# Tuning a nanobody against a bacterial Dabb family protein

The target is a bacterial Dabb family protein, or possibly one domain of it: MPIRHLVLLKFKPEVSAQQQAELEHAFCALQDAIADVISLEWGRNNSPEGLVKGFTHCFNLTFADDTGRARYLPHPVHQAFVAQLKPALDDVLVFDYTV

The starting nanobody, numbered sequentially along the chain: QVQLQESGGGLVQAGGSLRLSCAASGSTSRIVLTGWYRQAPGKEREFVAAIFSNGVTLYADSVKGRFTISRDNAKNTVYLQMNSLKPEDTAVYYCAVRVKGRTREEYWGQGTQVTVSS

The predicted pose of the binder on its target:
């Protein structure tokens, strides 16, 4: 049963647009590095309702099942990316659900 | 098919530097990722660094700031510059590539020994 893995990002104010673009490209590249990532889509937050709470980015990854997610989370390329991403963030929200 | 040839390993004193090379041949246009991995005696193989076709680089925490991965497209060669080497960096270093496709097509080199003496 497929799993959606949503990652919402709130960047620190000092993180430049260029630094954000580099991290966006790195996140997108994970689907090439990690076969368990079946698909990845993402976008910038454009909600008009005033409920965004400072989260500017959402990445939506799909795994074929919970075993695929279990291999992805400790995958060393994913961990290396997280180590690069985490210092740039004020906050991160992760929401997973089964489809 | 992709063939990989590593070079540049050897014996070096702590604090020293080495540059590893991974020369790729064959169907190299489909490579989306070139990575360096290492395996110390009695340990699992671990990730060191990667460079993606779009130029993104990633590093394991243990090597960040000391190692630099780079690519020379004209030579189809990826380099790992290793500075400030420590005895715990001692391992067999492997390069590996992932190619574009629906299957997990990975190609590995035979490895090159790096030994860092105290």
């Amino acid at each position: 049963m497929p799993i959606r893995h949503l990652v919402l990002l709130k960047f620190k104010p000092e993180v430049s647009a260029q630094q954000q673009a580099e991290l966006e490209h790195a996140f997108c590249a994970l689907q090439d590095a990690i076969a368990d990532v079946i698909s990845l889509e993402w976008g910038r937050n454009n909600s008009p309702e005033g409920l965004v709470k400072g989260f500017t980015h959402c990445f939506n990854l799909t795994f074929a099942d919970d075993t695929g997610r279990a291999r992805y989370l400790p995958h060393p390329v994913h961990q290396a990316f997280v180590a690069q991403l985490k210092p740039a963030l004020d906050d991160v929200l992760v929401f997973d659900y089964t489809v | 098919q992709v063939q990989l040839q590593e070079s540049g390993g050897g014996l070096v004193q702590a604090g020293g530097s080495l540059r590893l090379s991974c020369a790729a041949s064959g169907s190299t246009s489909r490579i989306v990722l070139t990575g360096w991995y290492r395996q110390a005696p009695g340990k699992e193989r671990e990730f060191v660094a990667a460079i993606f076709s779009n130029g993104v680089t990633l590093y394991a925490d243990s090597v960040k700031g000391r190692f630099t991965i780079s690519r020379d497209n004209a030579k189809n060669t990826v380099y790992l510059q290793m500075n400030s080497l420590k005895p715990e960096d001692t391992a067999v270093y492997y390069c590996a590539v992932r190619v574009k496709g629906r299957t997990r097509e990975e190609y590995w080199g035979q490895g090159t020994q790096v030994t860092v003496s105290s």

Every structure and outcome here is a model's prediction, with no laboratory measurement behind it.

## 1. F52->Y/L58->I

The first variant makes two mutations in the nanobody's CDR2, F52->Y/L58->I, and predicted binding is reduced. In the starting design, F52 rests against target A29 and A33, while L58 meets target A80 and F81. Both are nonpolar side chains on nonpolar helical surfaces. With a hydroxyl added to one and the other reshaped, the model cannot place the binder reliably. Either mutation could be responsible, and the starting sequence remains the working design.

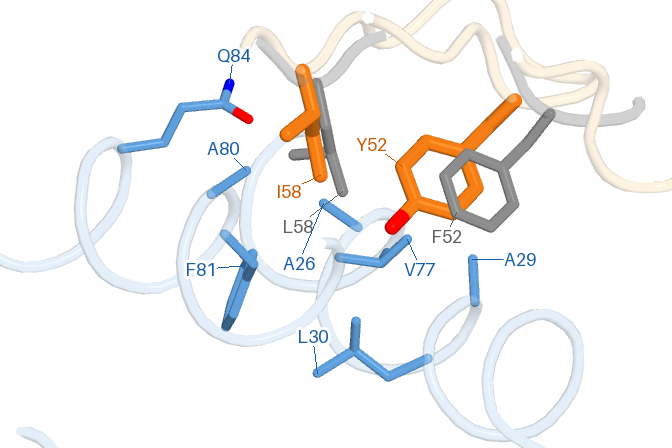
F52->Y/L58->I near target A29, L30, A80 and F81, with old side chains in gray, new ones in orange and target residues in blue. Dashes in these pictures mark polar contacts in a single prediction; a bond that most other predictions lack is treated as absent in the text.

## 2. V32->H

V32->H, in CDR1, has a negative predicted effect. The binder's valine lies against target D32. Histidine could in principle hydrogen bond to an aspartate, but the variant has no dependable binding pose, so the contacts cannot explain the loss.

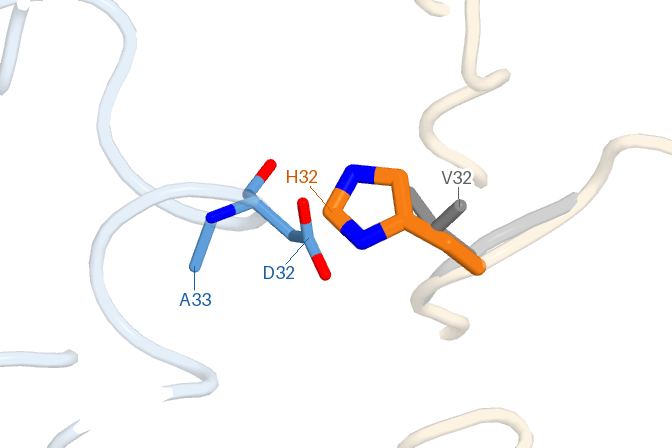
V32->H laid onto the working design's pose, beside target D32 and A33.

## 3. F52->Y

With F52->Y alone, the modelled interaction gets weaker. The ring's contacts with target A29 and A33 give way to an uncertain pose. Tyrosine differs from phenylalanine only by a hydroxyl, which needs both room and a polar partner. This patch of alanine methyl groups may deny it one or the other.

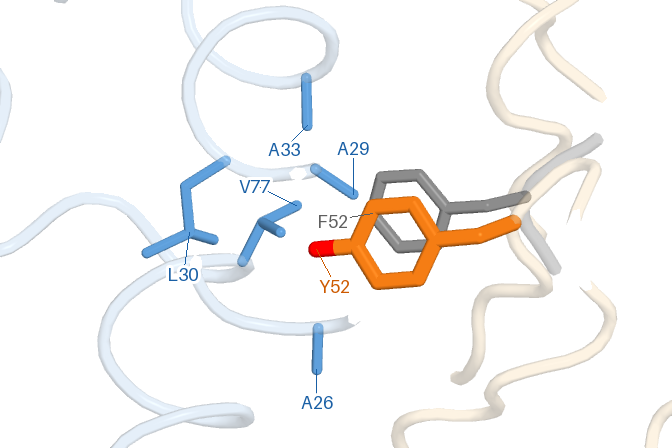
F52->Y among target A26, A29, L30, A33 and V77.

## 4. F52->Y/N54->G

Combining F52->Y/N54->G gives a predicted loss. The binder's N54, also in CDR2, only brushes target H25 and A29 in the working design. Glycine removes that side chain and loosens the loop, yet the binder's placement is again uncertain. Since tyrosine is unfavorable by itself, we learn little about glycine except that it does not rescue the pair.

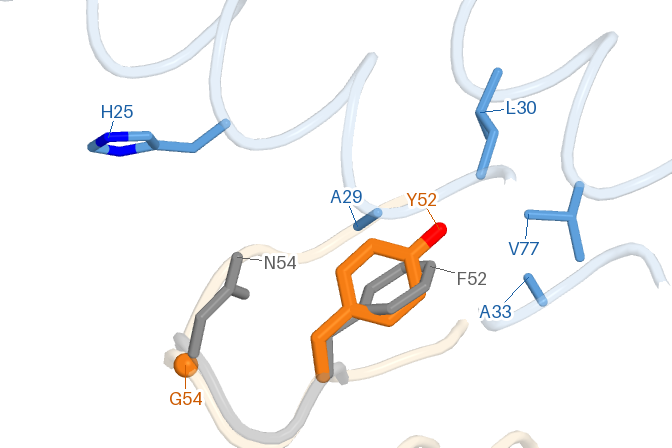
F52->Y/N54->G overlaid on the working design's pose, near target H25, A29, L30 and A33.

## 5. L58->I

On its own, L58->I is predicted to be harmful. Leucine reaches target A80 and F81, whereas the isoleucine variant finds no convincing pose. The two residues are equally large and similarly hydrophobic, but isoleucine branches closer to the backbone. That suggests shape matters here, and it shows that each mutation in the first variant is unfavorable separately.

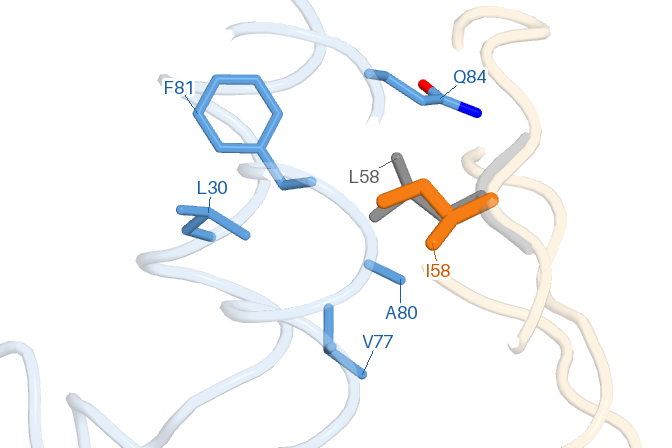
L58->I with target L30, V77, A80, F81 and Q84.

## 6. V56->M/R98->E

For V56->M/R98->E, predicted binding is reduced. The binder's V56, in CDR2, sits against target H25 and A26. Its R98, in CDR3, hydrogen bonds to the backbone of target D32 and A33 and leans on A33. The variant cannot be positioned with confidence. Glutamate cannot donate those hydrogen bonds and brings negative charge near an aspartate, while methionine may be too long for its site. The pair leaves these explanations unseparated.

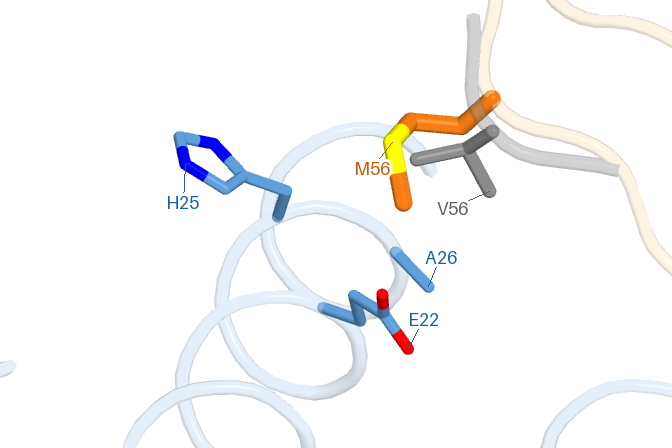
The V56->M mutation beside target E22, H25 and A26.

## 7. F52->L

F52->L leaves predicted binding essentially unchanged. Leucine covers target A29 and A33 as phenylalanine did. Elsewhere, binder L33 picks up target V77 and binder R98 picks up target A35, without a net benefit. Position 52 apparently needs a nonpolar side chain, though not necessarily a ring. The working design keeps phenylalanine.

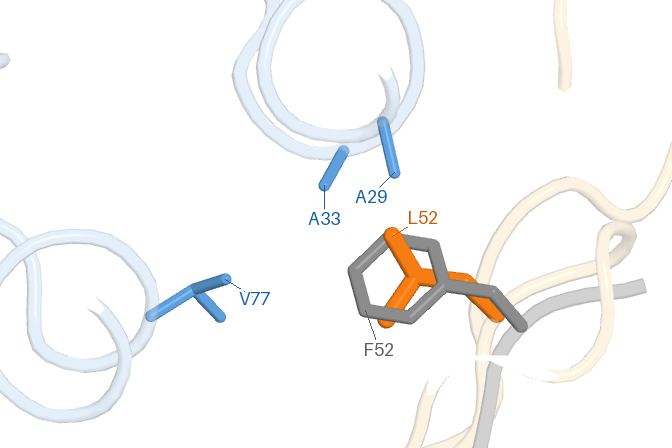
F52->L facing target A29, A33 and V77.

## 8. V56->M/L58->W

The predicted effect of V56->M/L58->W is negative. Both CDR2 side chains grow, and their original contacts, with target H25 and A26 and with target A80 and F81 respectively, give way to an unresolved pose. Crowding against the helices is plausible, but neither mutation is tested alone.

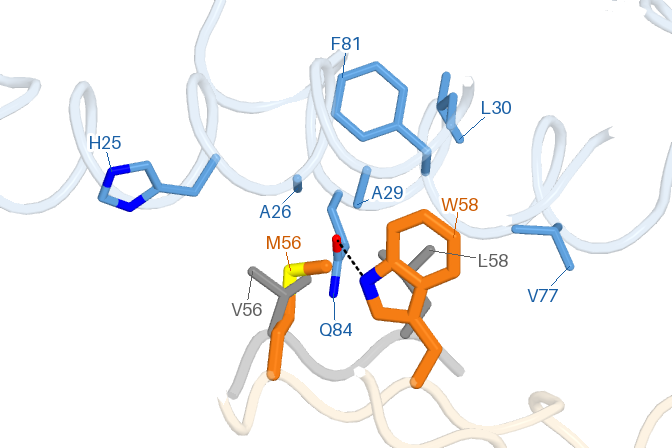
V56->M/L58->W near target H25, A26, V77, F81 and Q84.

## 9. V32->R

V32->R is predicted to be harmless, though it brings no real gain. Arginine lies against target D32 just as valine did, and no salt bridge appears despite the opposite charges. Its tolerance also argues against size alone as the problem with histidine. Valine stays.

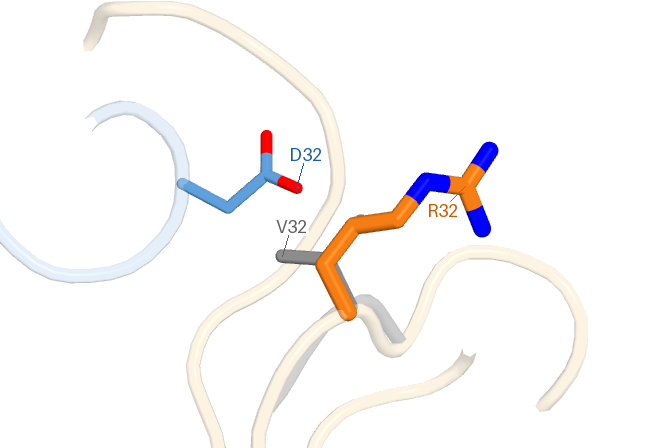
V32->R next to target D32.

## 10. V56->A/T57->I

With the neighboring CDR2 mutations V56->A/T57->I, the modelled interaction gets much stronger. The contacts hardly change: alanine still meets target H25 and A26, and isoleucine only grazes target Q84, as threonine did. A smaller residue at 56 might let the loop settle against the helix, or isoleucine might support the loop's shape. Neither can be credited separately, and both enter the working design.

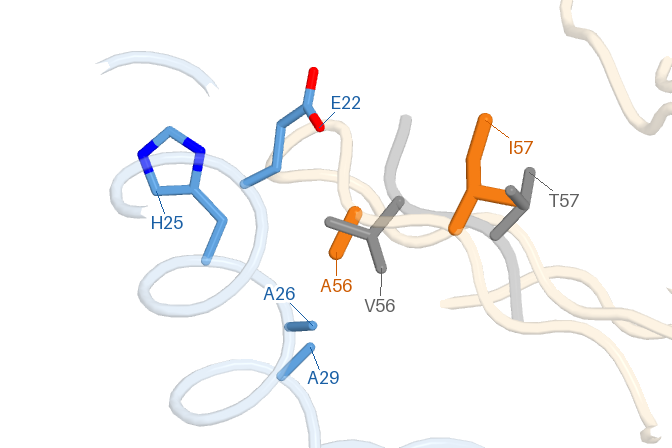
V56->A/T57->I with target E22, H25, A26 and A29.

## 11. Y59->L/R98->F

Y59->L/R98->F produces a large predicted loss. In the working design, binder Y59 in CDR2 has a backbone hydrogen bond with target Q84, while R98 bonds to the backbone of target D32 and rests on A33. The variant has no trustworthy pose. Leucine could retain a backbone bond, but phenylalanine cannot replace arginine's donor group. That makes position 98 a reasonable suspect, without clearing position 59.

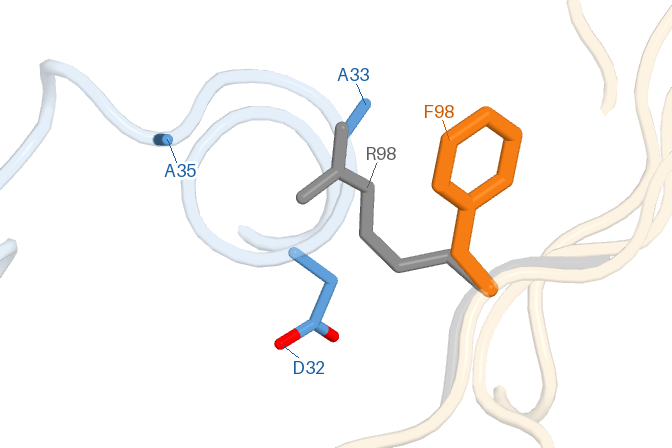
The R98->F mutation superimposed on the working design's pose, near target D32, A33 and A35.

## 12. R104->Y

After R104->Y in CDR3, predicted binding is greatly improved. The arginine made only glancing contact with the target's loop residue A35. Tyrosine hydrogen bonds to the backbone of target Q31 and to D32, and also lies against D32. A rigid ring with a polar tip seems well suited to this helix end, providing surface contact and hydrogen bonding together. The binder's framework residue F47 loses contact with target A80, but the trade is favorable and Y104 joins the working design.

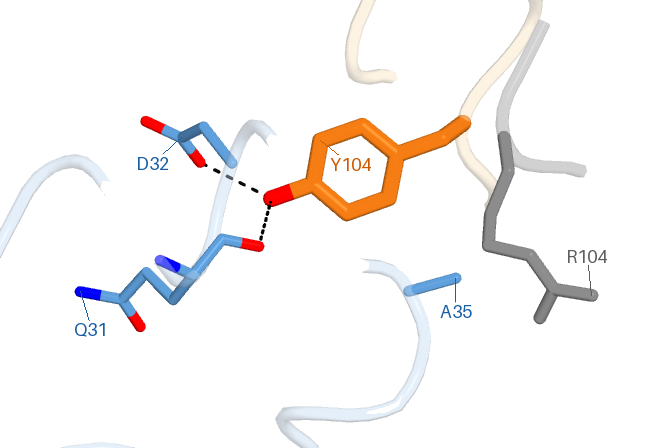
R104->Y beside target Q31, D32 and A35.

## 13. L33->I/Y59->I

The pair L33->I/Y59->I is predicted to be very harmful. In CDR1, binder L33 touched target A33, and isoleucine touches both D32 and A33. At binder position 59, a faint contact with target A80 is replaced by a backbone hydrogen bond to Q84. These apparently richer contacts do not explain the result. Branching near the backbone or losing the tyrosine ring might strain the binder, but the cause is unresolved.

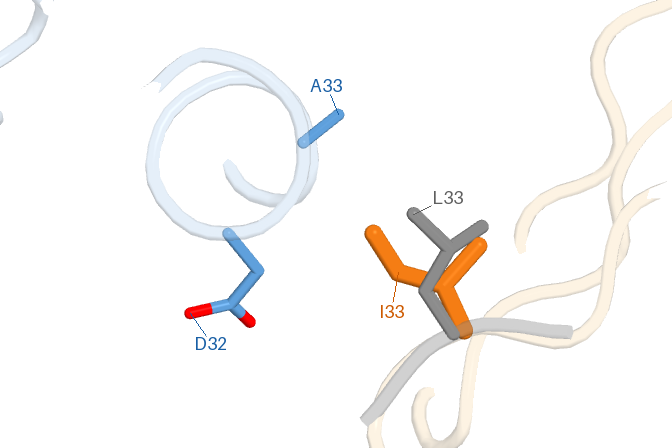
The L33->I mutation against target D32 and A33.

## 14. Y104->K

Y104->K makes the modelled interaction much weaker. Lysine keeps a hydrogen bond to the backbone of target Q31 and reaches A35, but gives up both the hydrogen bond and the close contact with D32. Arginine and lysine each fare far worse than tyrosine here, which suggests that fitting against this aspartate matters more than offering it a positive charge.

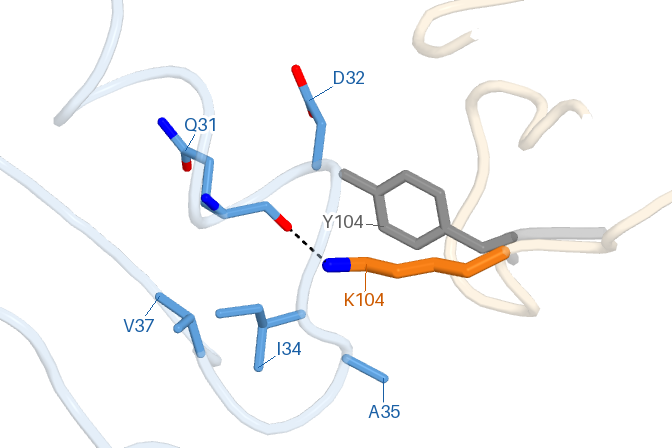
Y104->K near target Q31, D32, I34, A35 and V37.

## 15. L33->M/A56->T

L33->M/A56->T brings a predicted gain. Methionine keeps leucine's contact with target A33. At binder position 56, alanine simply rested on target H25 and A26, whereas threonine hydrogen bonds to the backbone of both and sits against A26 and A29. Threonine is about the size of the original valine, with a hydroxyl in place of a methyl. Its new bonds are an appealing explanation, although methionine may contribute too. Both are carried forward.

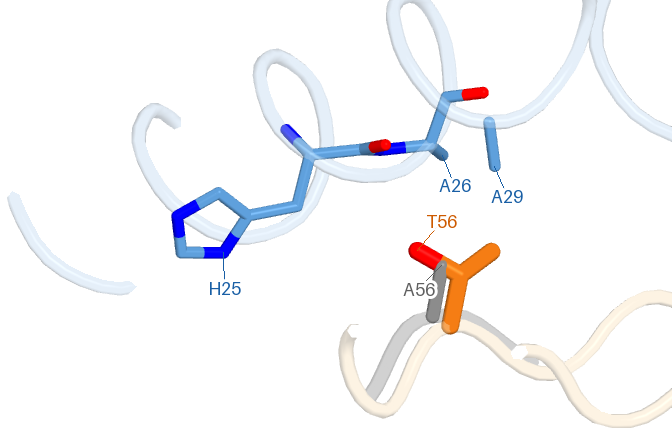
The A56->T mutation alongside target H25, A26 and A29.

## 16. R98->M

The predicted effect of R98->M is negative. Arginine hydrogen bonds to the backbone of target D32 and lies against A33, while methionine only skims those residues. Binder F47 regains contact with target A80, but this does not compensate. The isolated change suggests that a long side chain needs a hydrogen bond donor to serve here, consistent with the losses in variants containing glutamate or phenylalanine. Arginine stays.

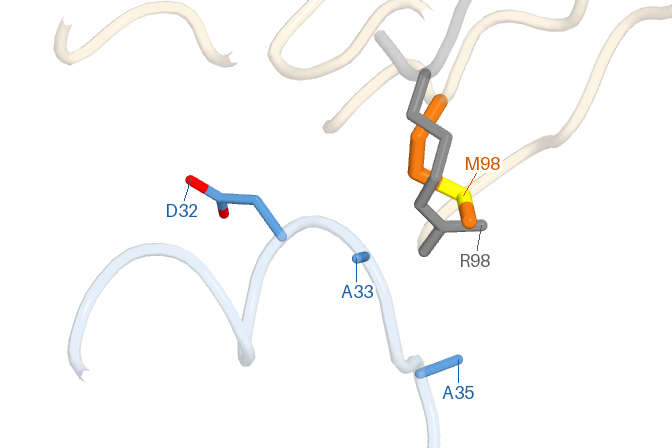
R98->M near target D32, A33 and A35.

## What this target wants from a binder

The best design is variant 15, which carries L33->M/V56->T/T57->I/R104->Y relative to the start. Its modelled interface is confident, and its predicted binding is greatly improved.

Its sequence is: QVQLQESGGGLVQAGGSLRLSCAASGSTSRIVMTGWYRQAPGKEREFVAAIFSNGTILYADSVKGRFTISRDNAKNTVYLQMNSLKPEDTAVYYCAVRVKGRTYEEYWGQGTQVTVSS

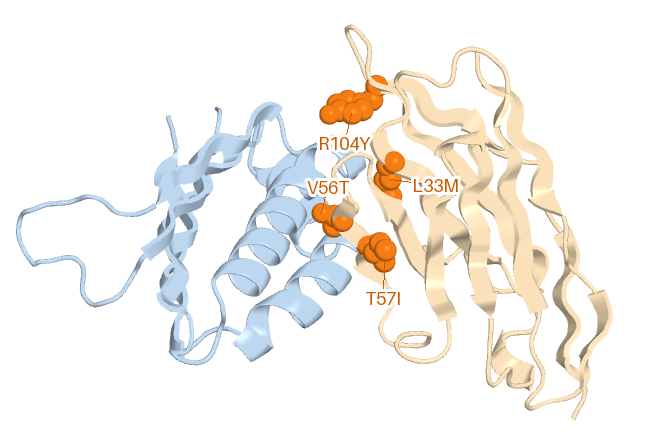
The final complex, with the target in pale blue, the binder in pale orange and side chains that differ from the start as orange spheres.

The predictions favor a nonpolar center that fits two helical surfaces. Binder F52 covers target A29, D32 and A33, with leucine an acceptable substitute in the starting design. Binder L58 meets target A80 and F81, and F47 meets P76 and V77. In CDR1, V32 and M33 rest on target D32 and A33.

Around that center, they favor hydrogen bonds, especially to the target's backbone. Binder Y104 engages target Q31 and D32, R98 bonds to D32, N54 to H25, and T56 to H25 and A26. That points to tyrosine at 104, arginine at 98 and a compact residue at 56, though the gains at 56 are shared with I57 and M33.

The single mutations argue against histidine at binder position 32, tyrosine at 52, isoleucine at 58, methionine at 98 and lysine at 104. Methionine at 56, tryptophan at 58, isoleucine at 33 and replacements for Y59 are suspect only from combinations. Adding positive charge near target D32 brings no predicted benefit in these variants, so the predictions favor shape and well-placed hydrogen bonds first.